# Side-chain changes in a minibinder against an archaeal target

The starting design was a 70-residue minibinder with three helices and a loop at its tail, and the modelling could not place it on its target with any confidence. That target was Sjogrens syndrome scleroderma autoantigen 1 from Candidatus Bathyarchaeota archaeon, or possibly one domain of it.

Target sequence: MADLLKSGAVMLPESCPVCGSPLFKFKGEVFCAKCEKPVAIIKGPEEETKLKIDQTLSFVEQNLLKKIWEANVAIEGEGDPEKLSYLTKMIHDWLTILEKIRKMKGGR

Starting binder: SSERRLREIIRRLAEVEDRIAEEGPSAALADELARLAIAFAAHENGISEDEDERRFRAMNGYHYGHRHHQ

Computed backbone of the complex, before any changes:
Amino acid sequence: MADLLKSGAVMLPESCPVCGSPLFKFKGEVFCAKCEKPVAIIKGPEEETKLKIDQTLSFVEQNLLKKIWEANVAIEGEGDPEKLSYLTKMIHDWLTILEKIRKMKGGR
Amino acid sequence: SSERRLREIIRRLAEVEDRIAEEGPSAALADELARLAIAFAAHENGISEDEDERRFRAMNGYHYGHRHHQ
């Protein structure tokens, strides 16, 4: 503990829910020095809900990026105007949702 | 068709996102968002929703958190 304070870490009032040791903040990261793991401070059901939403949006974002890539590859080899129109429409819908996700996560 | 189902899932995702933006987060909206996200990925990857939920948990990792009972 004293060594962490000398290195510039700040001791927080919260404690690790697993081991009970004080939590520390260093360079914007909150962690338990005993568990040697990052810790997200969840102060109740409202914060737990926000975390779940954030994690779910990240999951959707990763899958959408994969699907947009796959659809773009399919467009490259597709000559049928009706199939091209469908692929383009799907990419548009996916990009619209992706924009909403990035706005909700505090992005642009 | 499977394309029509996919578009419906995407539309419902957008609706839940809009409701969260208007009403704020809630446990019911978070649960619905998660179900739609898992259904979307399972549909597109041809895997079960149980398998996709395992992928979801592995990719997003949980961090320890401090929870107040008071």

Every structure here was predicted, and every verdict on binding was computed from those models rather than measured. Each round mutated the best design so far, which I call the baseline.

## Round 1: L33Y

Binder L33, in helix 2, became tyrosine; without a reliable pose, the leucine had no assignable partners. The variant scored below the baseline and was dropped. Its placement was also uncertain, so contacts could not explain the result.

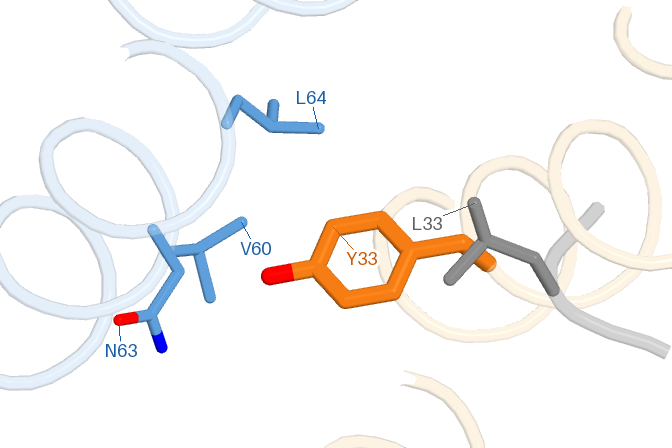
L33Y near target V60, N63 and L64, with the old binder laid onto the new pose, the old side chain gray, the new one orange and target residues blue. Only one of the repeated predictions is pictured each time, with dashes for its possible hydrogen bonds; only those that persist from model to model count as bonds in the text.

## Round 2: I10M and A34Q

The binder took I10M in helix 1 and A34Q in helix 2, again with no dependable contacts beforehand. Predicted binding was improved, and the pair entered the baseline.

There was now a defined pose, with M10 against target D93, W94 and I97, while Q34 only grazed target K52 and T56. Flexible, nonpolar methionine plausibly suited the surface around the tryptophan, but neither mutation was tested alone.

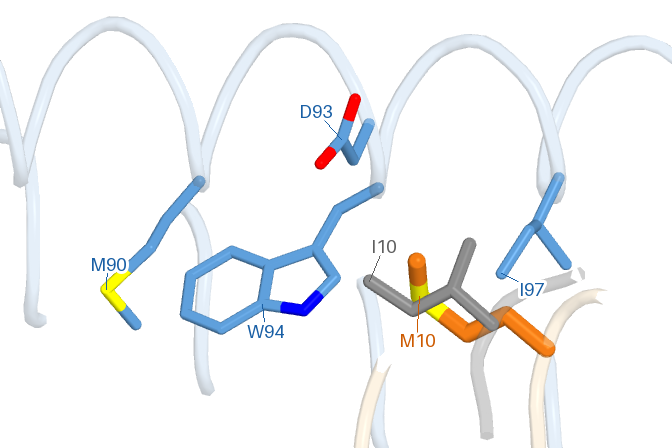
I10M with target M90, D93, W94 and I97.

## Round 3: E17L

Binder E17, which rested on target M104 from helix 1, became leucine. The modelled interaction got much stronger, and E17L was carried forward.

L17 lay against both K100 and M104 of the target. Elsewhere, binder E3 reached target Y86 and binder H63 reached target L51. Leucine probably matched the methionine and the hydrocarbon stem of the lysine without the cost of partly burying a charge.

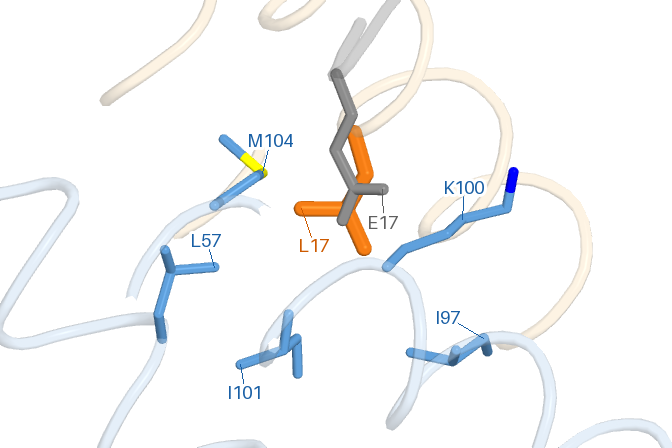
E17L among target L57, I97, K100, I101 and M104.

## Round 4: G65Y

In the binder's tail, G65 just brushed target I42 before it became tyrosine. Predicted binding was essentially unchanged, so glycine stayed.

The ring only skimmed target A40 and I42. Binder Y62 traded target C16, V18 and C35 for P38, while binder I20 and H63 picked up target I53 and K37, respectively. The tail seemed to rearrange for no net benefit.

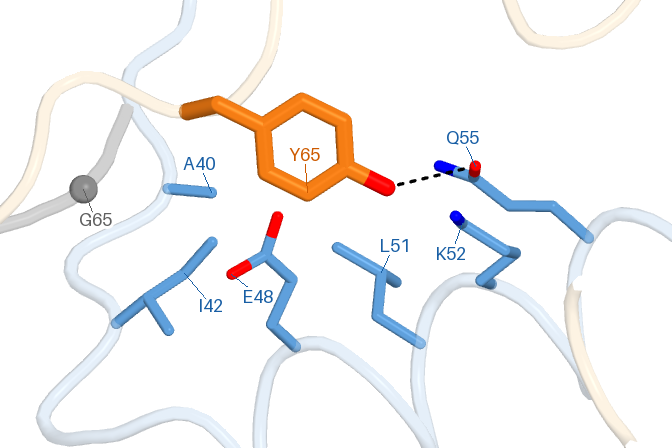
G65Y with target A40, I42, E48, L51, K52 and Q55, the old binder overlaid on the new pose.

## Round 5: I20L

Binder I20, another helix 1 partner of target M104, was swapped for leucine. The variant scored about level with the baseline and was not kept. L20 still met M104, and binder L17 added target I101, suggesting that either isomer could cover this nonpolar spot.

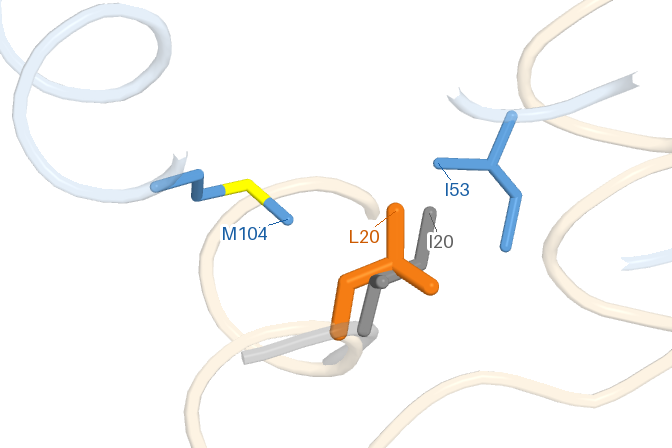
I20L beside target I53 and M104.

## Round 6: L6R and F56L

L6R changed a helix 1 residue lying on target M90, and F56L changed a helix 3 residue spanning target Q55, T56 and F59. Together they were predicted to improve binding, and both joined the baseline.

R6 still leaned on M90, whereas L56 retained only F59. Hydrogen bonds appeared from binder E3 to target Y86 and from binder N45 to target N63. The helices may have settled into a better polar fit, though the credit could not be split between the mutations.

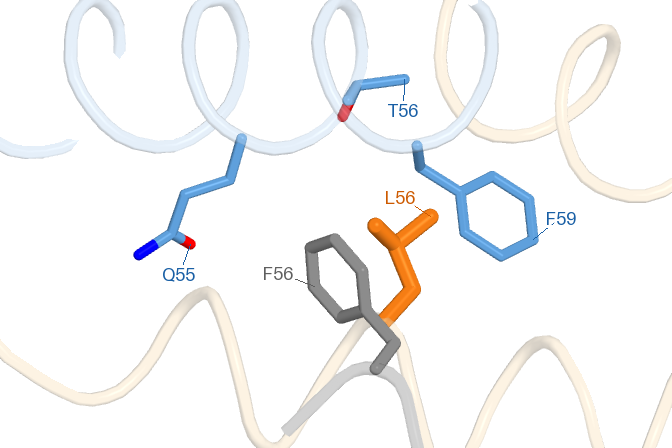
F56L with target Q55, T56 and F59.

## Round 7: M59E

Binder M59 in helix 3, which had no consistent target partner, became glutamate. The modelled interaction stayed about the same, and the baseline stood. E59 made only glancing contact with target Q55, probably too little for its charge to matter.

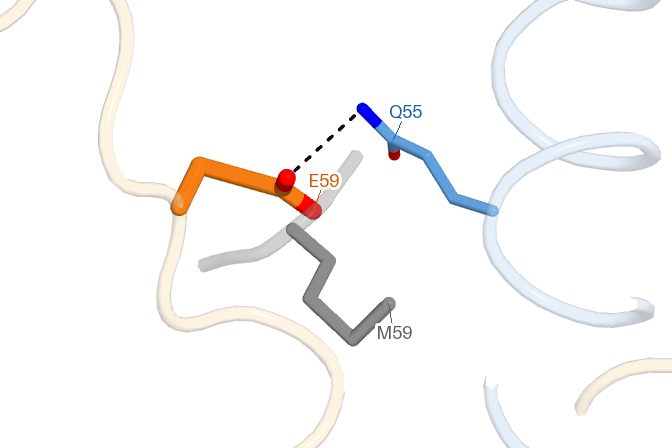
M59E near target Q55.

## Round 8: E44I

Isoleucine replaced binder E44 in helix 2, which had engaged target K67 through packing, a salt bridge and a backbone hydrogen bond. Predicted binding was reduced, so glutamate was retained.

I44 still touched K67, but both polar links were gone. Binder F40 also lost target N63 and binder H63 lost target L51, although binder M10 gained target D93 and I97. The likeliest cost was leaving the lysine without its opposite charge.

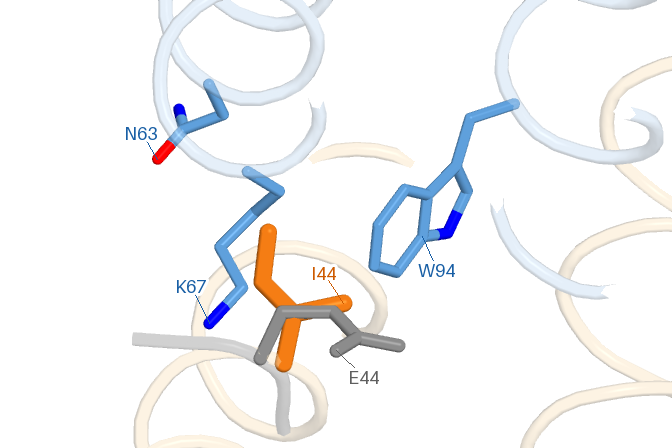
E44I with target N63, K67 and W94.

## Round 9: M59S and N60E

M59S and N60E altered neighbours in binder helix 3, where M59 lacked a regular partner and N60 lay against target Q55. The pair scored roughly even with the baseline and was set aside. S59 grazed Q55 and E60 preserved the existing contact, apparently leaving the interface much as it was.

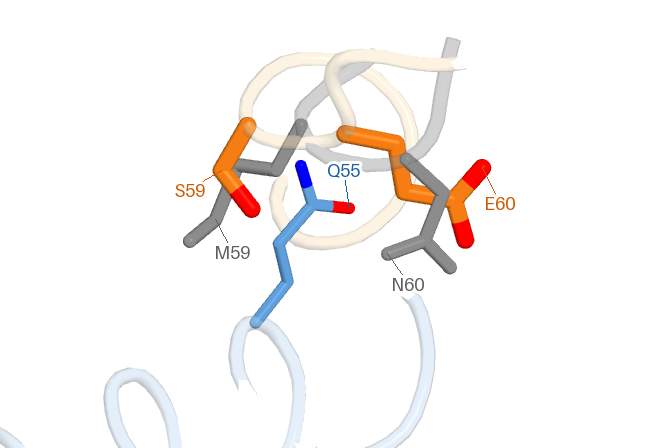
N60E and M59S near target Q55, the old binder superposed on the new pose.

## Round 10: L17F and L33K

Two binder leucines were mutated: L17F on target K100 and M104, and L33K on target I53, T56 and L57. The modelled interaction got far weaker, and both leucines stayed.

The variant no longer had a trustworthy pose. Lysine may have put a charge into a largely nonpolar patch, and phenylalanine may have crowded its site; either could have been responsible. Taken with L33Y, this hinted that position 33 preferred a moderately sized aliphatic side chain.

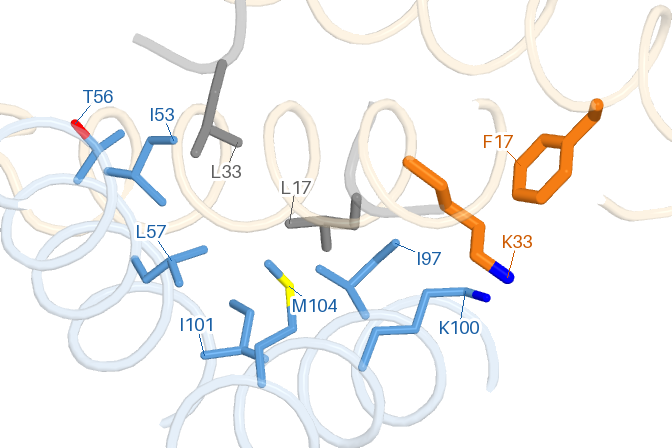
L17F and L33K laid onto the earlier design's pose, with target I53, T56, L57, I97, K100, I101 and M104.

## Round 11: M10K and L56F

M10K replaced the binder methionine on target W94, while L56F restored phenylalanine where leucine met target F59. This variant scored far below the baseline and was discarded.

K10 left W94 for target D93 and I97, forming a salt bridge with D93, and F56 again spanned target Q55, T56 and F59. Meanwhile, binder A37 lost target F59 and binder F40 lost target N63. Poorer nonpolar packing at position 10, a bulky ring disturbing helix 2, or both may have outweighed the new salt bridge.

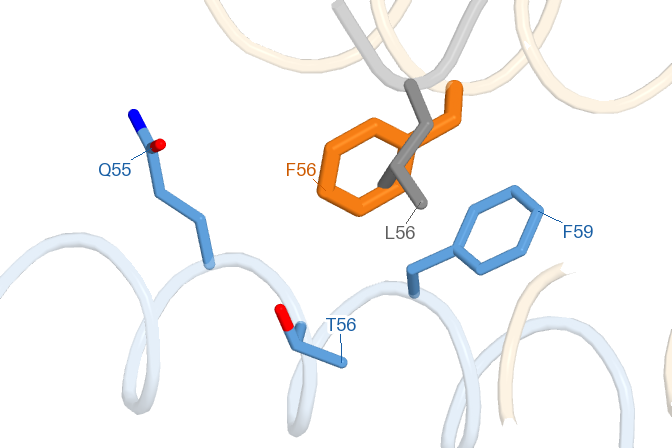
L56F with target Q55, T56 and F59, the old binder placed on the new pose.

## Round 12: M59A and Y62R

M59A in helix 3 and Y62R in the tail changed binder residues with no persistent target contact in this baseline. Predicted binding hardly moved, and neither was adopted.

A59 brushed target Q55, and R62 found no stable partner. Binder H63 lost target I42 and L51, and binder Y64 lost target E14, which suggested those tail contacts were worth little.

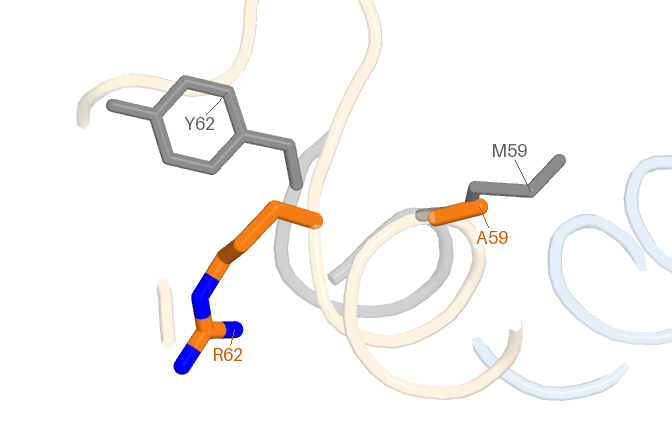
Y62R and M59A, the old binder overlaid on the new pose, with no target residue close enough to draw.

## Round 13: H66N

Binder H66, a tail residue without a lasting target contact, became asparagine. The result was a near tie, leaving the baseline in place. N66 scarcely reached target I42, consistent with a position on the fringe of the interface.

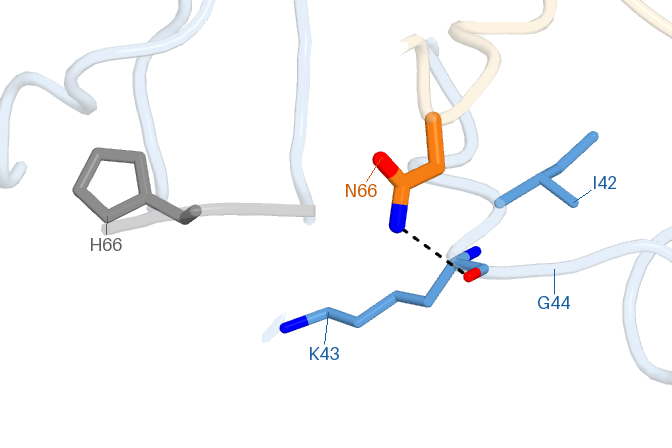
H66N near target I42, K43 and G44, the old binder laid onto the new pose.

## Round 14: M10K and N60D

Here M10K was paired with N60D, at binder positions that had touched target W94 and Q55, respectively. The combination was predicted to impair binding and was rejected.

K10 lay against target W94 and I97, D60 kept Q55, and binder Y64 lost target E14. Both variants containing K10 had now fallen behind, pointing to a cost for charge beside this hydrophobic patch, although M10K was never isolated.

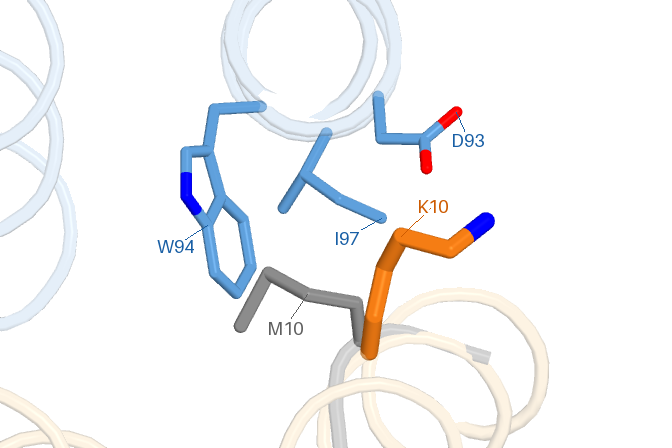
M10K with target D93, W94 and I97.

## Round 15: R6W and S26D

The binder received R6W, where arginine rested on target M90, and S26D, where a loop serine grazed target T49. The modelled interaction got weaker, so neither was kept.

W6 covered target M90 and W94, and D26 lightly touched target T49 and I53. These contacts did not explain the decline, but they showed that touching more of the target was no guarantee of a better prediction.

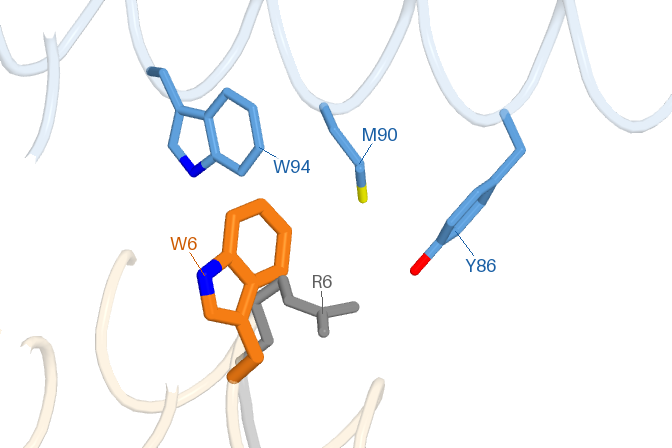
R6W with target Y86, M90 and W94.

## Round 16: G61D

Aspartate replaced binder G61, a helix 3 residue in marginal contact with target Q55. Predicted binding was effectively unchanged, and glycine remained.

D61 was just as marginal. Binder L56, H63 and Y64 let go of target F59, I42 and E14, respectively, so those contacts appeared dispensable here.

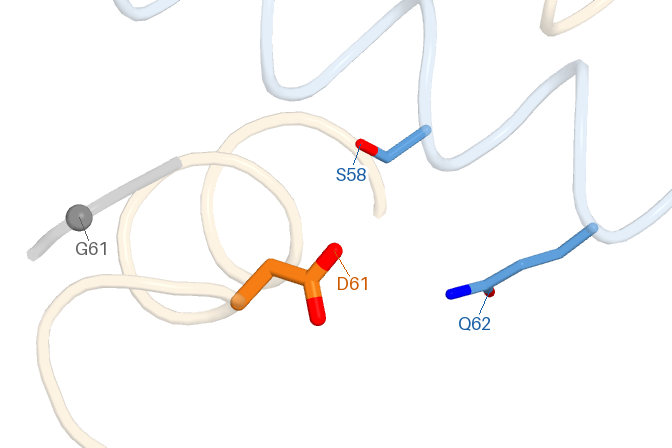
G61D near target S58 and Q62, the old binder superposed on the new pose.

## Round 17: N60D and Y64N

N60D changed the binder residue on target Q55, and Y64N removed a tail ring lying on target E14 and S15. The variant scored on a par with the baseline, which was retained.

D60 only skimmed Q55, N64 had no regular partner, and binder H63 lost target I42. The tail again seemed to contribute little, and the tolerance of N60D made M10K the likelier cause in round 14.

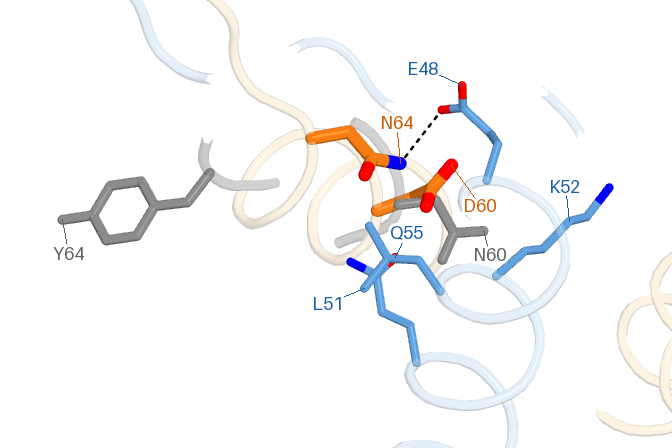
Y64N and N60D with target E48, L51, K52 and Q55, the old binder placed on the new pose.

## Round 18: R6A and R7V

R6A and R7V removed two arginines from binder helix 1; R6 had touched target M90, while R7 had no consistent partner. The modelled interaction was about as strong as before, and the pair was not taken up.

A6 still met M90, and V7 reached target K89. Binder M10 gained target D93 and binder F40 gained target K67, while binder E3 lost its hydrogen bond to target Y86 and binder Y64 lost target E14. Gains may have offset losses, and arginine did not look essential at position 6.

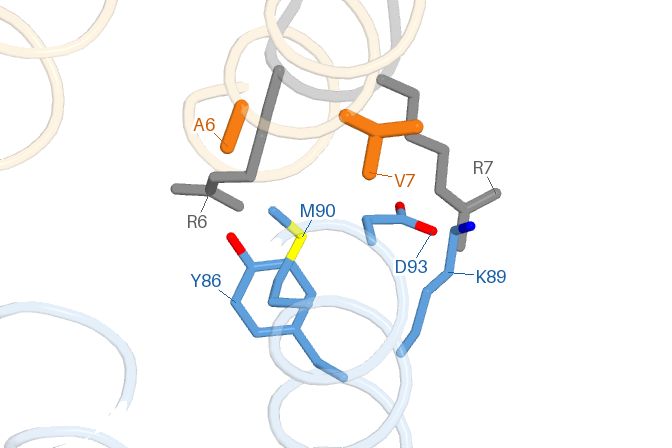
R6A and R7V with target Y86, K89, M90 and D93.

## The best design

The round 6 design, carrying L6R, I10M, E17L, A34Q and F56L, finished as the best of the series. It scored far above the start and had a confidently predicted interface.

Final binder: SSERRRREIMRRLAEVLDRIAEEGPSAALADELQRLAIAFAAHENGISEDEDERRLRAMNGYHYGHRHHQ

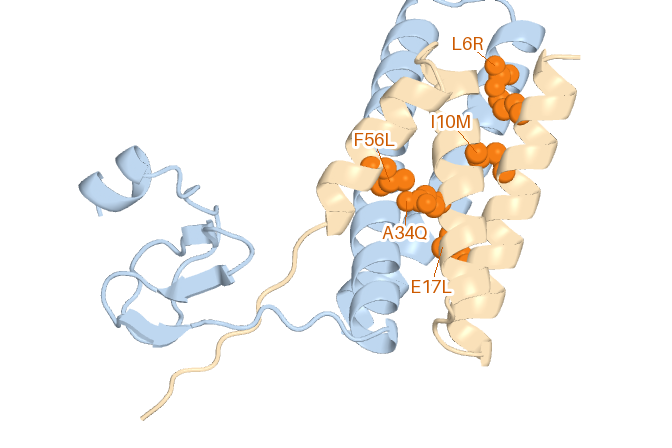
The final complex, with the target pale blue, the binder pale orange and side chains that differ from the start as orange spheres.

## What this target wants from a binder

The predictions favored medium-sized nonpolar side chains along helix 1: methionine at binder position 10 on target W94, leucine at 17 on target K100 and M104, and isoleucine or leucine at 20 on M104. E17L was the only improvement traced to a single mutation. Helix 2 extended this surface with L33 on target I53, T56 and L57. Binder A37 and A41 on target F59, and binder F40 on target V60, N63 and L64, also lined the interface but were never varied.

Among polar contacts, the predictions most clearly favored glutamate at binder position 44, opposite target K67. Salt bridges from binder D18 to target K100 and from binder D31 to target K52 were modelled but untested. Leucine at 56 looked preferable to phenylalanine, on paired evidence only, while the mutations tried at 59 to 62 and 64 to 66 offered no gain.

The predictions argued against removing the acid at 44 or putting tyrosine at 33. Less certainly, since these changes came in pairs, they also favored avoiding lysine at 10 or 33 and bulky aromatics at 6, 17 or 56.